Reshaping a minibinder against a Seleniivibrio anti-sigma factor antagonist

We start with an 82-residue minibinder that rests its second and third helices, and the loop between them, against a largely helical face of its target, an anti-sigma factor antagonist from Seleniivibrio.

Here is the target: MAFNSETIVFGEKNVEVLYPMHEIDSYNGDEIKTHIKSSIDSSDAVIINCSRVTYLNSSGLRELIQILKNMRDLNKPLYLTSVNEDIMKVFKSTNLNRLFNIHDTNDDAMRYII

And here is the starting binder: MSEELRREYEEIRREYEEVKRRMLESSDEEVKRAFRDGRQAMGWARVFLQSDLDPDDKRLGFEGARRQIEEWRRLLEEVERR

The predicted pose of the binder on its target:
Amino acid sequence: MAFNSETIVFGEKNVEVLYPMHEIDSYNGDEIKTHIKSSIDSSDAVIINCSRVTYLNSSGLRELIQILKNMRDLNKPLYLTSVNEDIMKVFKSTNLNRLFNIHDTNDDAMRYII
Amino acid sequence: MSEELRREYEEIRREYEEVKRRMLESSDEEVKRAFRDGRQAMGWARVFLQSDLDPDDKRLGFEGARRQIEEWRRLLEEVERR
């Protein structure tokens, strides 16, 4: 299942924004990791915009944590944006919201990149 | 470090299973709904434990599971008082 992406130039920073669709699981998590690997050298940050994501399971969480760890190893920030209310309830109840940098919109996340 | 974290996890898991049993035995609709909403907490905590995250981040998952257990205990007490 393909997803859209875009590179946003903000000041002197390049931000790679990914738009996964439907669910985050082991399959599209691998596609996200591959995309990030191909773009990370030229990017200062990654935003995963969840506006089209309706479901997250434990396989998807495992993939997101791996992506987070990879970004930390590179000392580059990872943001999640536009997480719907149902998923946000799960994030809050499980402390995932304390693990990930979550903002309402891409613009909100970009305030922290500068 | 992993033996200490492993022991912390197993203590939480033991508590979780005890409270889960009480939740499953209840016929109260609010208890049934709360169980469905929170029953994945230990699965999520296990993902934290098995990850490459540092110990402090793994303990965030443990804190989440502990909070779920406490919320369930409070609900069970409230229902028993009705």
């Amino acid at each position: 299942m393909a997803f859209n992406s875009e590179t946003i130039v903000f000041g002197e920073k390049n931000v790679e924004v990914l738009y996964p669709m439907h669910e985050i699981d082991s399959y599209n998590g691998d596609e996200i990791k591959t995309h990030i690997k191909s773009s990370i050298d030229s990017s200062d940050a990654v935003i995963i915009n969840c506006s089209r994501v309706t479901y997250l399971n434990s396989s998807g969480l495992r993939e997101l944590i791996q992506i987070l760890k990879n970004m930390r190893d590179l000392n580059k920030p990872l943001y999640l944006t536009s997480v719907n209310e149902d998923i946000m309830k799960v994030f809050k109840s499980t402390n995932l919201n304390r693990l990930f940098n979550i903002h309402d919109t891409n613009d909100d996340a970009m305030r922290y990149i500068i | 470090m992993s033996e200490e974290l492993r022991r912390e996890y197993e203590e939480i898991r033991r508590e979780y299973e005890e409270v889960k049993r009480r939740m499953l035995e209840s016929s109260d609709e609010e208890v049934k709904r709360a169980f469905r909403d929170g029953r994945q907490a230990m699965g999520w905590a296990r993902v934290f434990l098995q990850s490459d995250l540092d110990p402090d981040d793994k303990r965030l998952g443990f804190e989440g599971a502990r909070r779920q257990i406490e919320e369930w205990r409070r609900l069970l007490e409230e229902v028993e008082r009705r």

From helix 2, the binder's Trp44, Val47 and Phe48 cover a hydrophobic patch that includes the target's Leu61, Leu96 and Leu99, while Leu53 in the loop meets target Ile65 and Leu99. Helix 3 is more polar: its Asp57 and Glu63 form salt bridges with target Arg72 and Arg98, and its Arg67 hydrogen-bonds to target Asn95 and the backbone of Lys92 and Ser93.

Every structure and every effect of a replacement here is inferred from computational prediction, not measured. Each variant is built on the running best and compared with it.

1. The first variant combines Asp57Asn and Arg67Asn, and is predicted to diminish binding. Asn57 still lies against target Leu99 but, being neutral, loses the salt bridge to Arg72. Asn67, much shorter than arginine, gives up the hydrogen bonds and only grazes target Ser93. Either loss could be responsible.

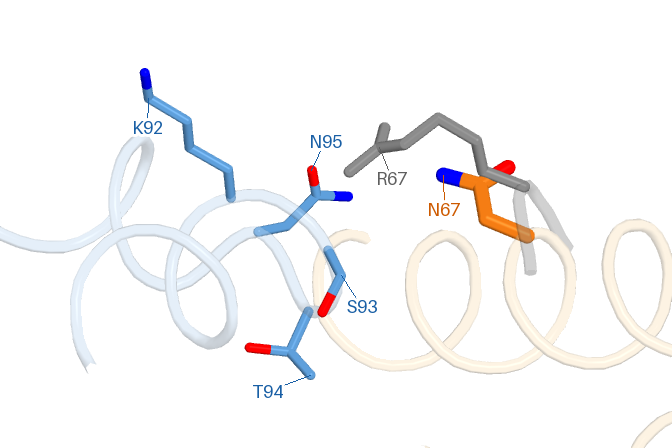
Arg67Asn is shown with the old side chain in gray, the new one in orange, and target Lys92, Ser93, Thr94 and Asn95 in blue. Only one of the repeated predictions is pictured each time, with dashes for its possible hydrogen bonds; the description keeps to bonds found in a majority of the models.

2. With Leu53Val, Leu60Tyr and Arg67Met, the predicted effect is strongly negative. Val53 lets go of target Leu99 and scarcely reaches Ile65. Tyr60 stays against target Arg98, but the backbone hydrogen bond to Asn95 disappears, and Met67 finds no lasting partner. Nonpolar and polar contacts suffer together, so we cannot apportion the blame.

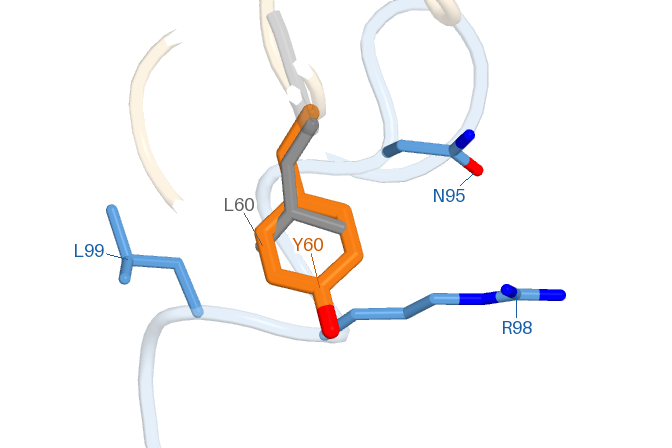
Leu60Tyr is shown beside target Asn95, Arg98 and Leu99.

3. Leu53Ile, on its own, is predicted to diminish binding. Isoleucine keeps the contact with target Ile65 but loses Leu99. It matches leucine in size while branching closer to the backbone, which suggests that shape matters in spanning this gap.

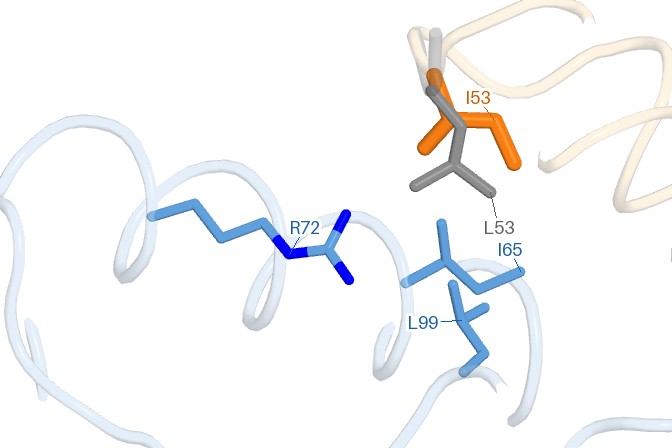
Leu53Ile appears with target Ile65, Arg72 and Leu99.

4. Next come Leu60Met, Glu63Lys and Gly64Ala, whose predicted effect is negative. Met60 keeps the backbone hydrogen bond and spreads over target Asn95, Arg98 and Leu99, while Ala64 settles against Thr94. Lys63, however, trades the salt bridge to target Arg98 for a charge of the same sign. That is a plausible cost, though the binder's Trp44 and Arg67 also lose some contact.

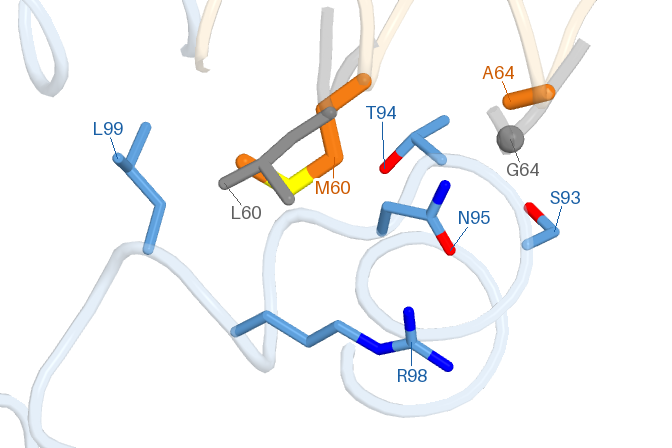
Leu60Met and Gly64Ala are drawn with target Ser93, Thr94, Asn95, Arg98 and Leu99.

5. Phe48Leu, Asp57Tyr and Leu60Met together are predicted to diminish binding sharply. The binder can no longer be placed reliably, so we have no new contacts to read. We can only note what is removed: an aromatic ring that covered target Leu96 and Leu99, and the acid that paired with Arg72.

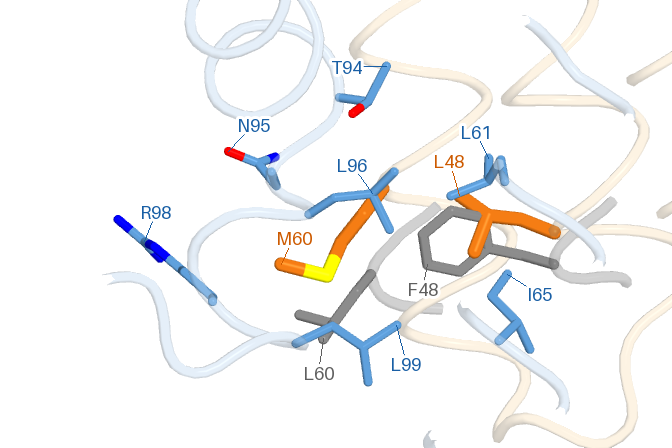
Leu60Met and Phe48Leu are shown among target residues including Asn95, Leu96, Arg98 and Leu99.

6. Trp44Ala with Val47Phe is predicted to boost binding greatly. The tryptophan touched target Leu56, Leu61, Val90, Thr94 and Leu96, whereas alanine keeps only Thr94. Phe47 meets target Ser58, Leu61 and Arg62, just as valine did, and the binder's Gln40 now reaches Leu61. These contacts do not explain so large a gain. Perhaps shedding the bulky indole lets the helix seat more comfortably, but neither replacement is tested alone. Both go forward in the new running best.

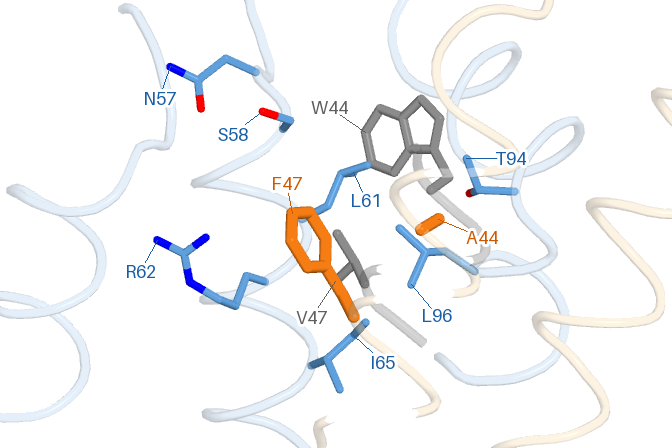
Trp44Ala and Val47Phe appear with target residues including Ser58, Leu61, Arg62, Thr94 and Leu96.

7. For Asp37Tyr and Asp52Trp, the predicted effect is negative. Tyr37 reaches target Lys89. Trp52 extends across target Ile65, Leu68, Lys69 and Arg72 and hydrogen-bonds to the Ile65 backbone, where aspartate met only Lys69. Meanwhile the binder's Leu53 loses its hold on Ile65. Displacing that leucine, or removing acids near target lysines, may outweigh the added surface.

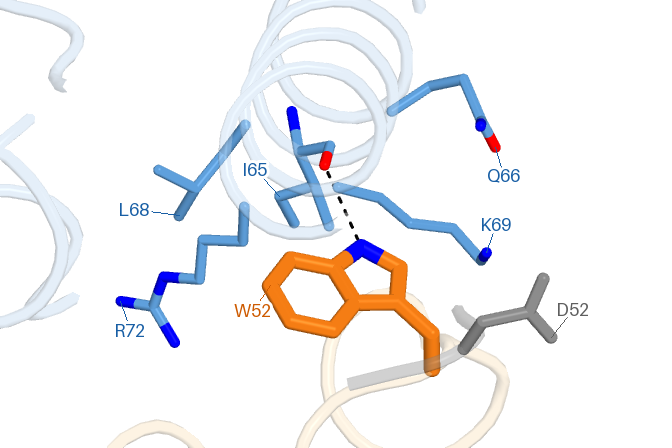
Asp52Trp is shown with target Ile65, Gln66, Leu68, Lys69 and Arg72.

8. A variant carrying Gln40Gly, Met42Leu and Glu80Arg is predicted to diminish binding. Binder positions 42 and 80 have no stable contact with the target before or after. Gly40 gives up the contact with target Leu61, and the binder's Phe47 and Phe48 shift their packing. Glycine also tends to loosen a helix, which could contribute.

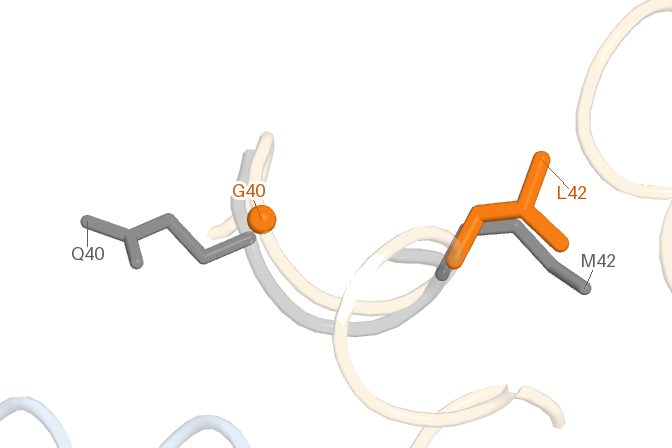
Gln40Gly and Met42Leu are shown with the old binder laid onto the new pose, and no target residue is near enough to draw.

9. Ala41Leu, Asp57Asn and Glu63Asp have a strongly negative predicted effect. No trustworthy arrangement of the complex emerges. The variant enlarges a residue next to target Ser93 and Thr94, neutralizes the partner of Arg72 and shortens the partner of Arg98, and any of these might matter.

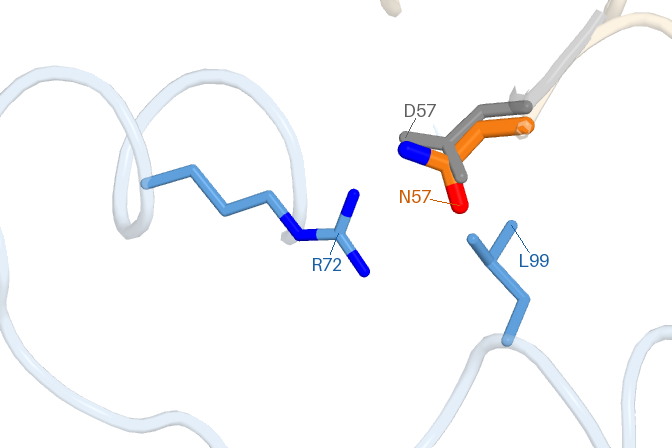
Asp57Asn is drawn beside target Arg72 and Leu99.

10. Now take Ala41Asn alone, which is predicted to diminish binding severely. Like alanine, asparagine only brushes target Ser93 and Thr94, and the binder's Arg67 even regains a hydrogen bond to the Ser93 backbone. The contacts leave this unexplained. One possibility is that a larger, polar residue with a weaker preference for helices disturbs the binder's own structure.

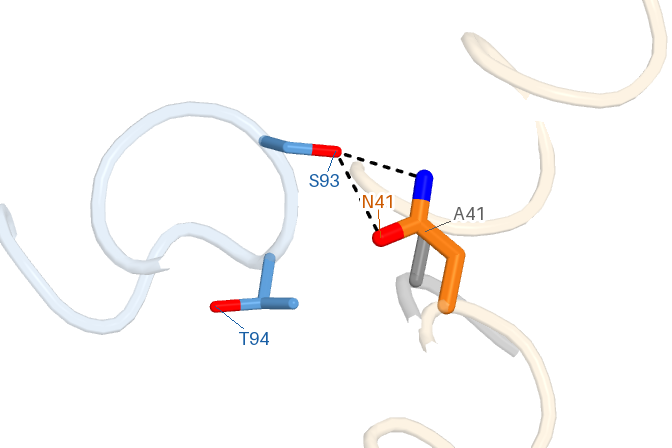
Ala41Asn is shown next to target Ser93 and Thr94.

11. Phe47Ser and Asp52Gln leave predicted binding about the same. Ser47 keeps target Arg62 but loses Ser58 and Leu61, while Gln52 rests on Lys69 as aspartate did. The binder's Gln40 exchanges its contact with target Leu61 for a hydrogen bond to the Leu56 backbone. The ring at 47 thus seems dispensable, at least in this combination. The running best is unchanged.

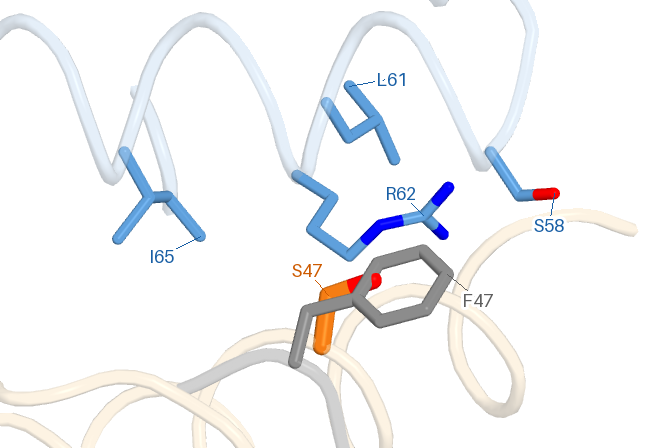
Phe47Ser appears with target Ser58, Leu61, Arg62 and Ile65.

12. Gly64Ala, this time by itself, is predicted to boost binding. Glycine only skimmed target Ser93 and Asn95, but the added methyl group nestles against Thr94 and Asn95, and the binder's Glu63 gains a hydrogen bond to Asn95. Alanine probably fills a small gap and steadies the helix, which suggests that its companions caused the loss in variant 4. Ala64 joins the running best.

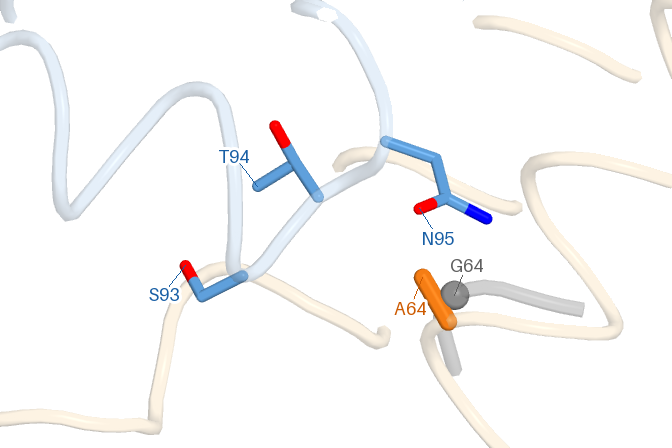
Gly64Ala is shown against target Ser93, Thr94 and Asn95.

13. With Ala44Met, Glu63Gln and Arg67Lys, the predicted effect is roughly neutral. Met44 reaches beyond target Thr94 to Leu61 and Leu96. Gln63 holds target Arg98 by a hydrogen bond in place of the salt bridge, and Lys67 keeps none of arginine's hydrogen bonds. Gains and losses may cancel, but evidently the bonds from Arg67 are not essential here. None of these replacements is kept.

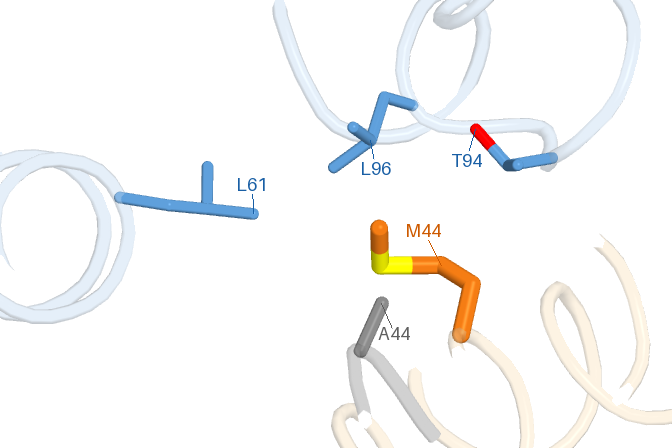
Ala44Met is drawn with target Leu61, Thr94 and Leu96.

14. Leu53Lys, Asp57Trp and Ala64Asp are predicted to diminish binding greatly. The binder's position becomes uncertain, so we must reason from the earlier contacts. Charges now occupy sites where nonpolar side chains met target Ile65 and Thr94, and a bulky ring replaces the acid facing Arg72.

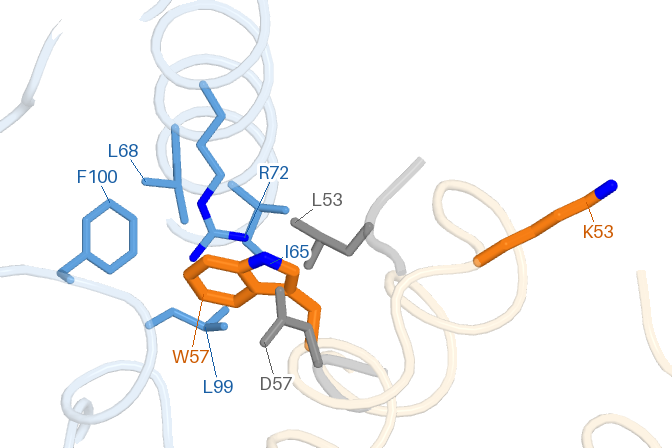
Asp57Trp and Leu53Lys are shown with the variant laid onto the earlier design's pose, near target Ile65, Leu68, Arg72, Leu99 and Phe100.

15. For Gly43Glu, Phe47Val and Asp57Glu, the predicted effect is positive. Glu43 leans on target Ser58, where glycine offered no lasting contact. Val47, the original residue, gives up Ser58 but retains target Leu61 and Arg62. Glu57 preserves both the salt bridge to target Arg72 and the contact with Leu99, which the binder's Leu53 now reaches again. Glutamate suits a helix better than glycine or aspartate does, and that may help, though no single replacement can be credited. This variant becomes the running best.

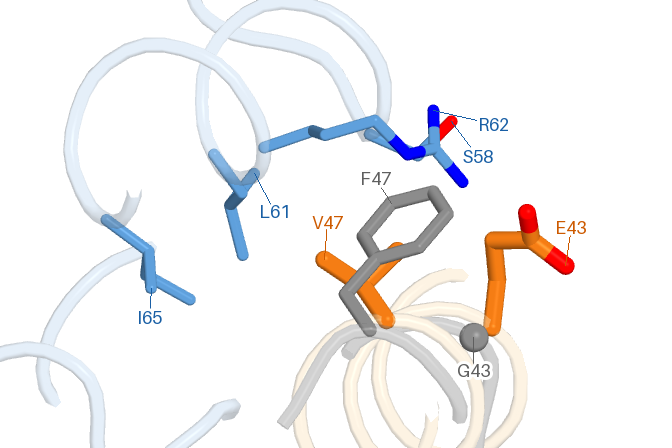
Phe47Val and Gly43Glu appear with target Ser58, Leu61, Arg62 and Ile65.

16. Asp37Glu and Gln40Ser make no appreciable difference to predicted binding. Neither acid at 37 engages the target. Ser40 loses the hydrogen bond to the backbone of target Leu56, while the binder's Gln50 gains one to target Arg62, possibly in compensation. We keep the running best as it is.

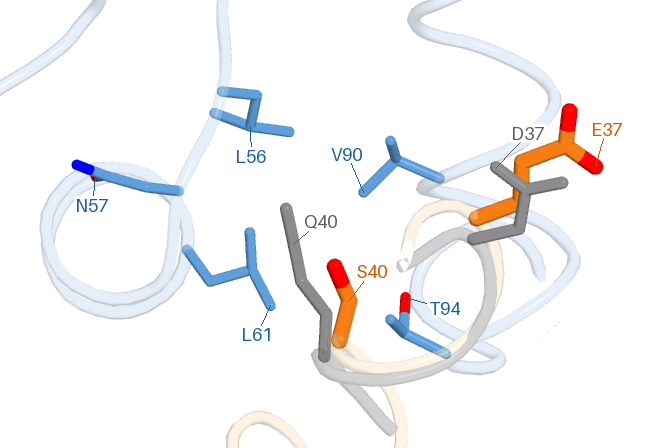
Gln40Ser and Asp37Glu are shown with target Leu56, Asn57, Leu61, Val90 and Thr94.

17. Glu43Ile, Glu57Gln and Glu63Leu are together predicted to diminish binding. Ile43 hardly reaches target Ser58, Gln57 reduces the salt bridge with Arg72 to a hydrogen bond, and Leu63 forfeits the polar links to Asn95 and Arg98. Each replacement removes a negative charge facing an arginine-rich surface, so poorer charge complementarity is a likely explanation.

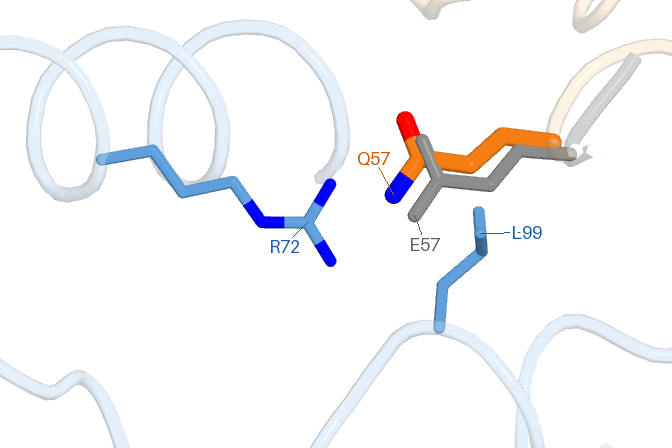
Glu57Gln is drawn beside target Arg72 and Leu99.

18. The predicted effect of Arg46Lys with Phe48Pro is strongly negative. Lys46 no longer sits close to the like charge of target Arg62, which should be harmless. But where Phe48 covered target Ile65, Asn95, Leu96 and Leu99, proline keeps only Leu96, and the binder's Glu43 and Ala44 lose their contacts too. Proline, which lacks the backbone hydrogen a helix relies on, is the likelier cause, although it is not tested alone.

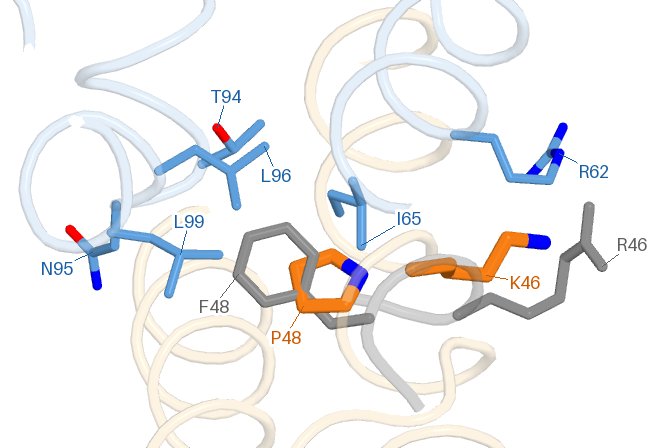
Phe48Pro and Arg46Lys appear with target residues including Arg62, Ile65, Leu96 and Leu99.

19. Ala44Glu, Ala64Glu and Arg67Tyr are predicted to diminish binding drastically. The modelled complex is too uncertain to yield contacts. Both alanines sat against target Thr94, so glutamates might bury charge there, and tyrosine is unlikely to reproduce arginine's hydrogen bonds to target Lys92 and Asn95.

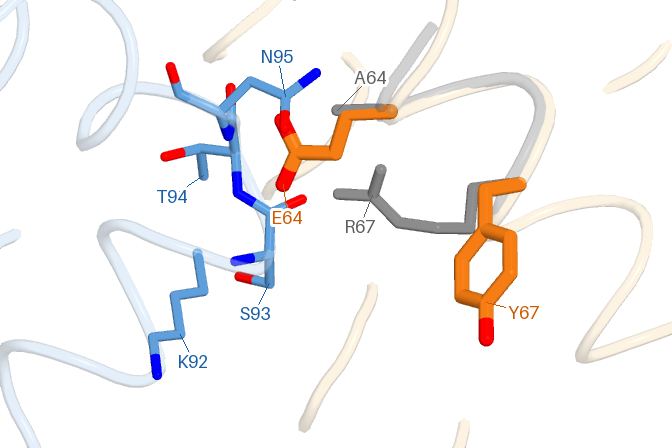
Arg67Tyr and Ala64Glu are shown with the variant laid onto the earlier design's pose, beside target Lys92, Ser93, Thr94 and Asn95.

The best design overall is variant 15. It differs from the start by Gly43Glu, Trp44Ala, Asp57Glu and Gly64Ala, and is predicted to bind far better, with a confidently modelled interface.

Its sequence is: MSEELRREYEEIRREYEEVKRRMLESSDEEVKRAFRDGRQAMEAARVFLQSDLDPDEKRLGFEAARRQIEEWRRLLEEVERR

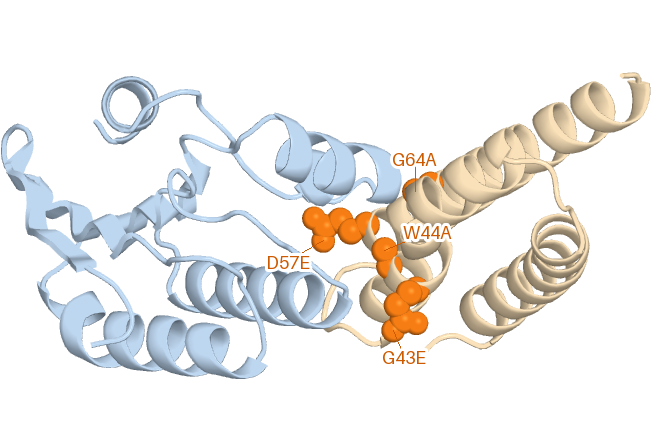
The whole final complex is shown with the target in pale blue, the binder in pale orange, and the side chains that differ from the start as orange spheres.

So what does this target want from a binder? The predictions favor a hydrophobic center, with the binder's Phe48 and Leu53 on the patch formed by target Ile65, Leu96 and Leu99. Even isoleucine is a poorer fit at 53. Around that center they favor acids at binder positions 57 and 63, facing target Arg72 and Arg98, although glutamine at 63 is tolerated in one combination. The best design also sets Glu43 against target Ser58, and uses Arg67 and the backbone of Leu60 to hydrogen-bond to target Asn95.

Near target Thr94, the predictions favor alanine at binder positions 41, 44 and 64, with some apparent room for methionine at 44. Position 47 is comparatively forgiving. They disfavor larger residues at 41 and, on the evidence of combined replacements, loss of the acid at 57, lysine at 63, charges at 44, 53 or 64, and proline or an added glycine in helix 2. Extra bulk is no guarantee of better predicted binding: the best design has an alanine where the starting one has a broadly packed tryptophan.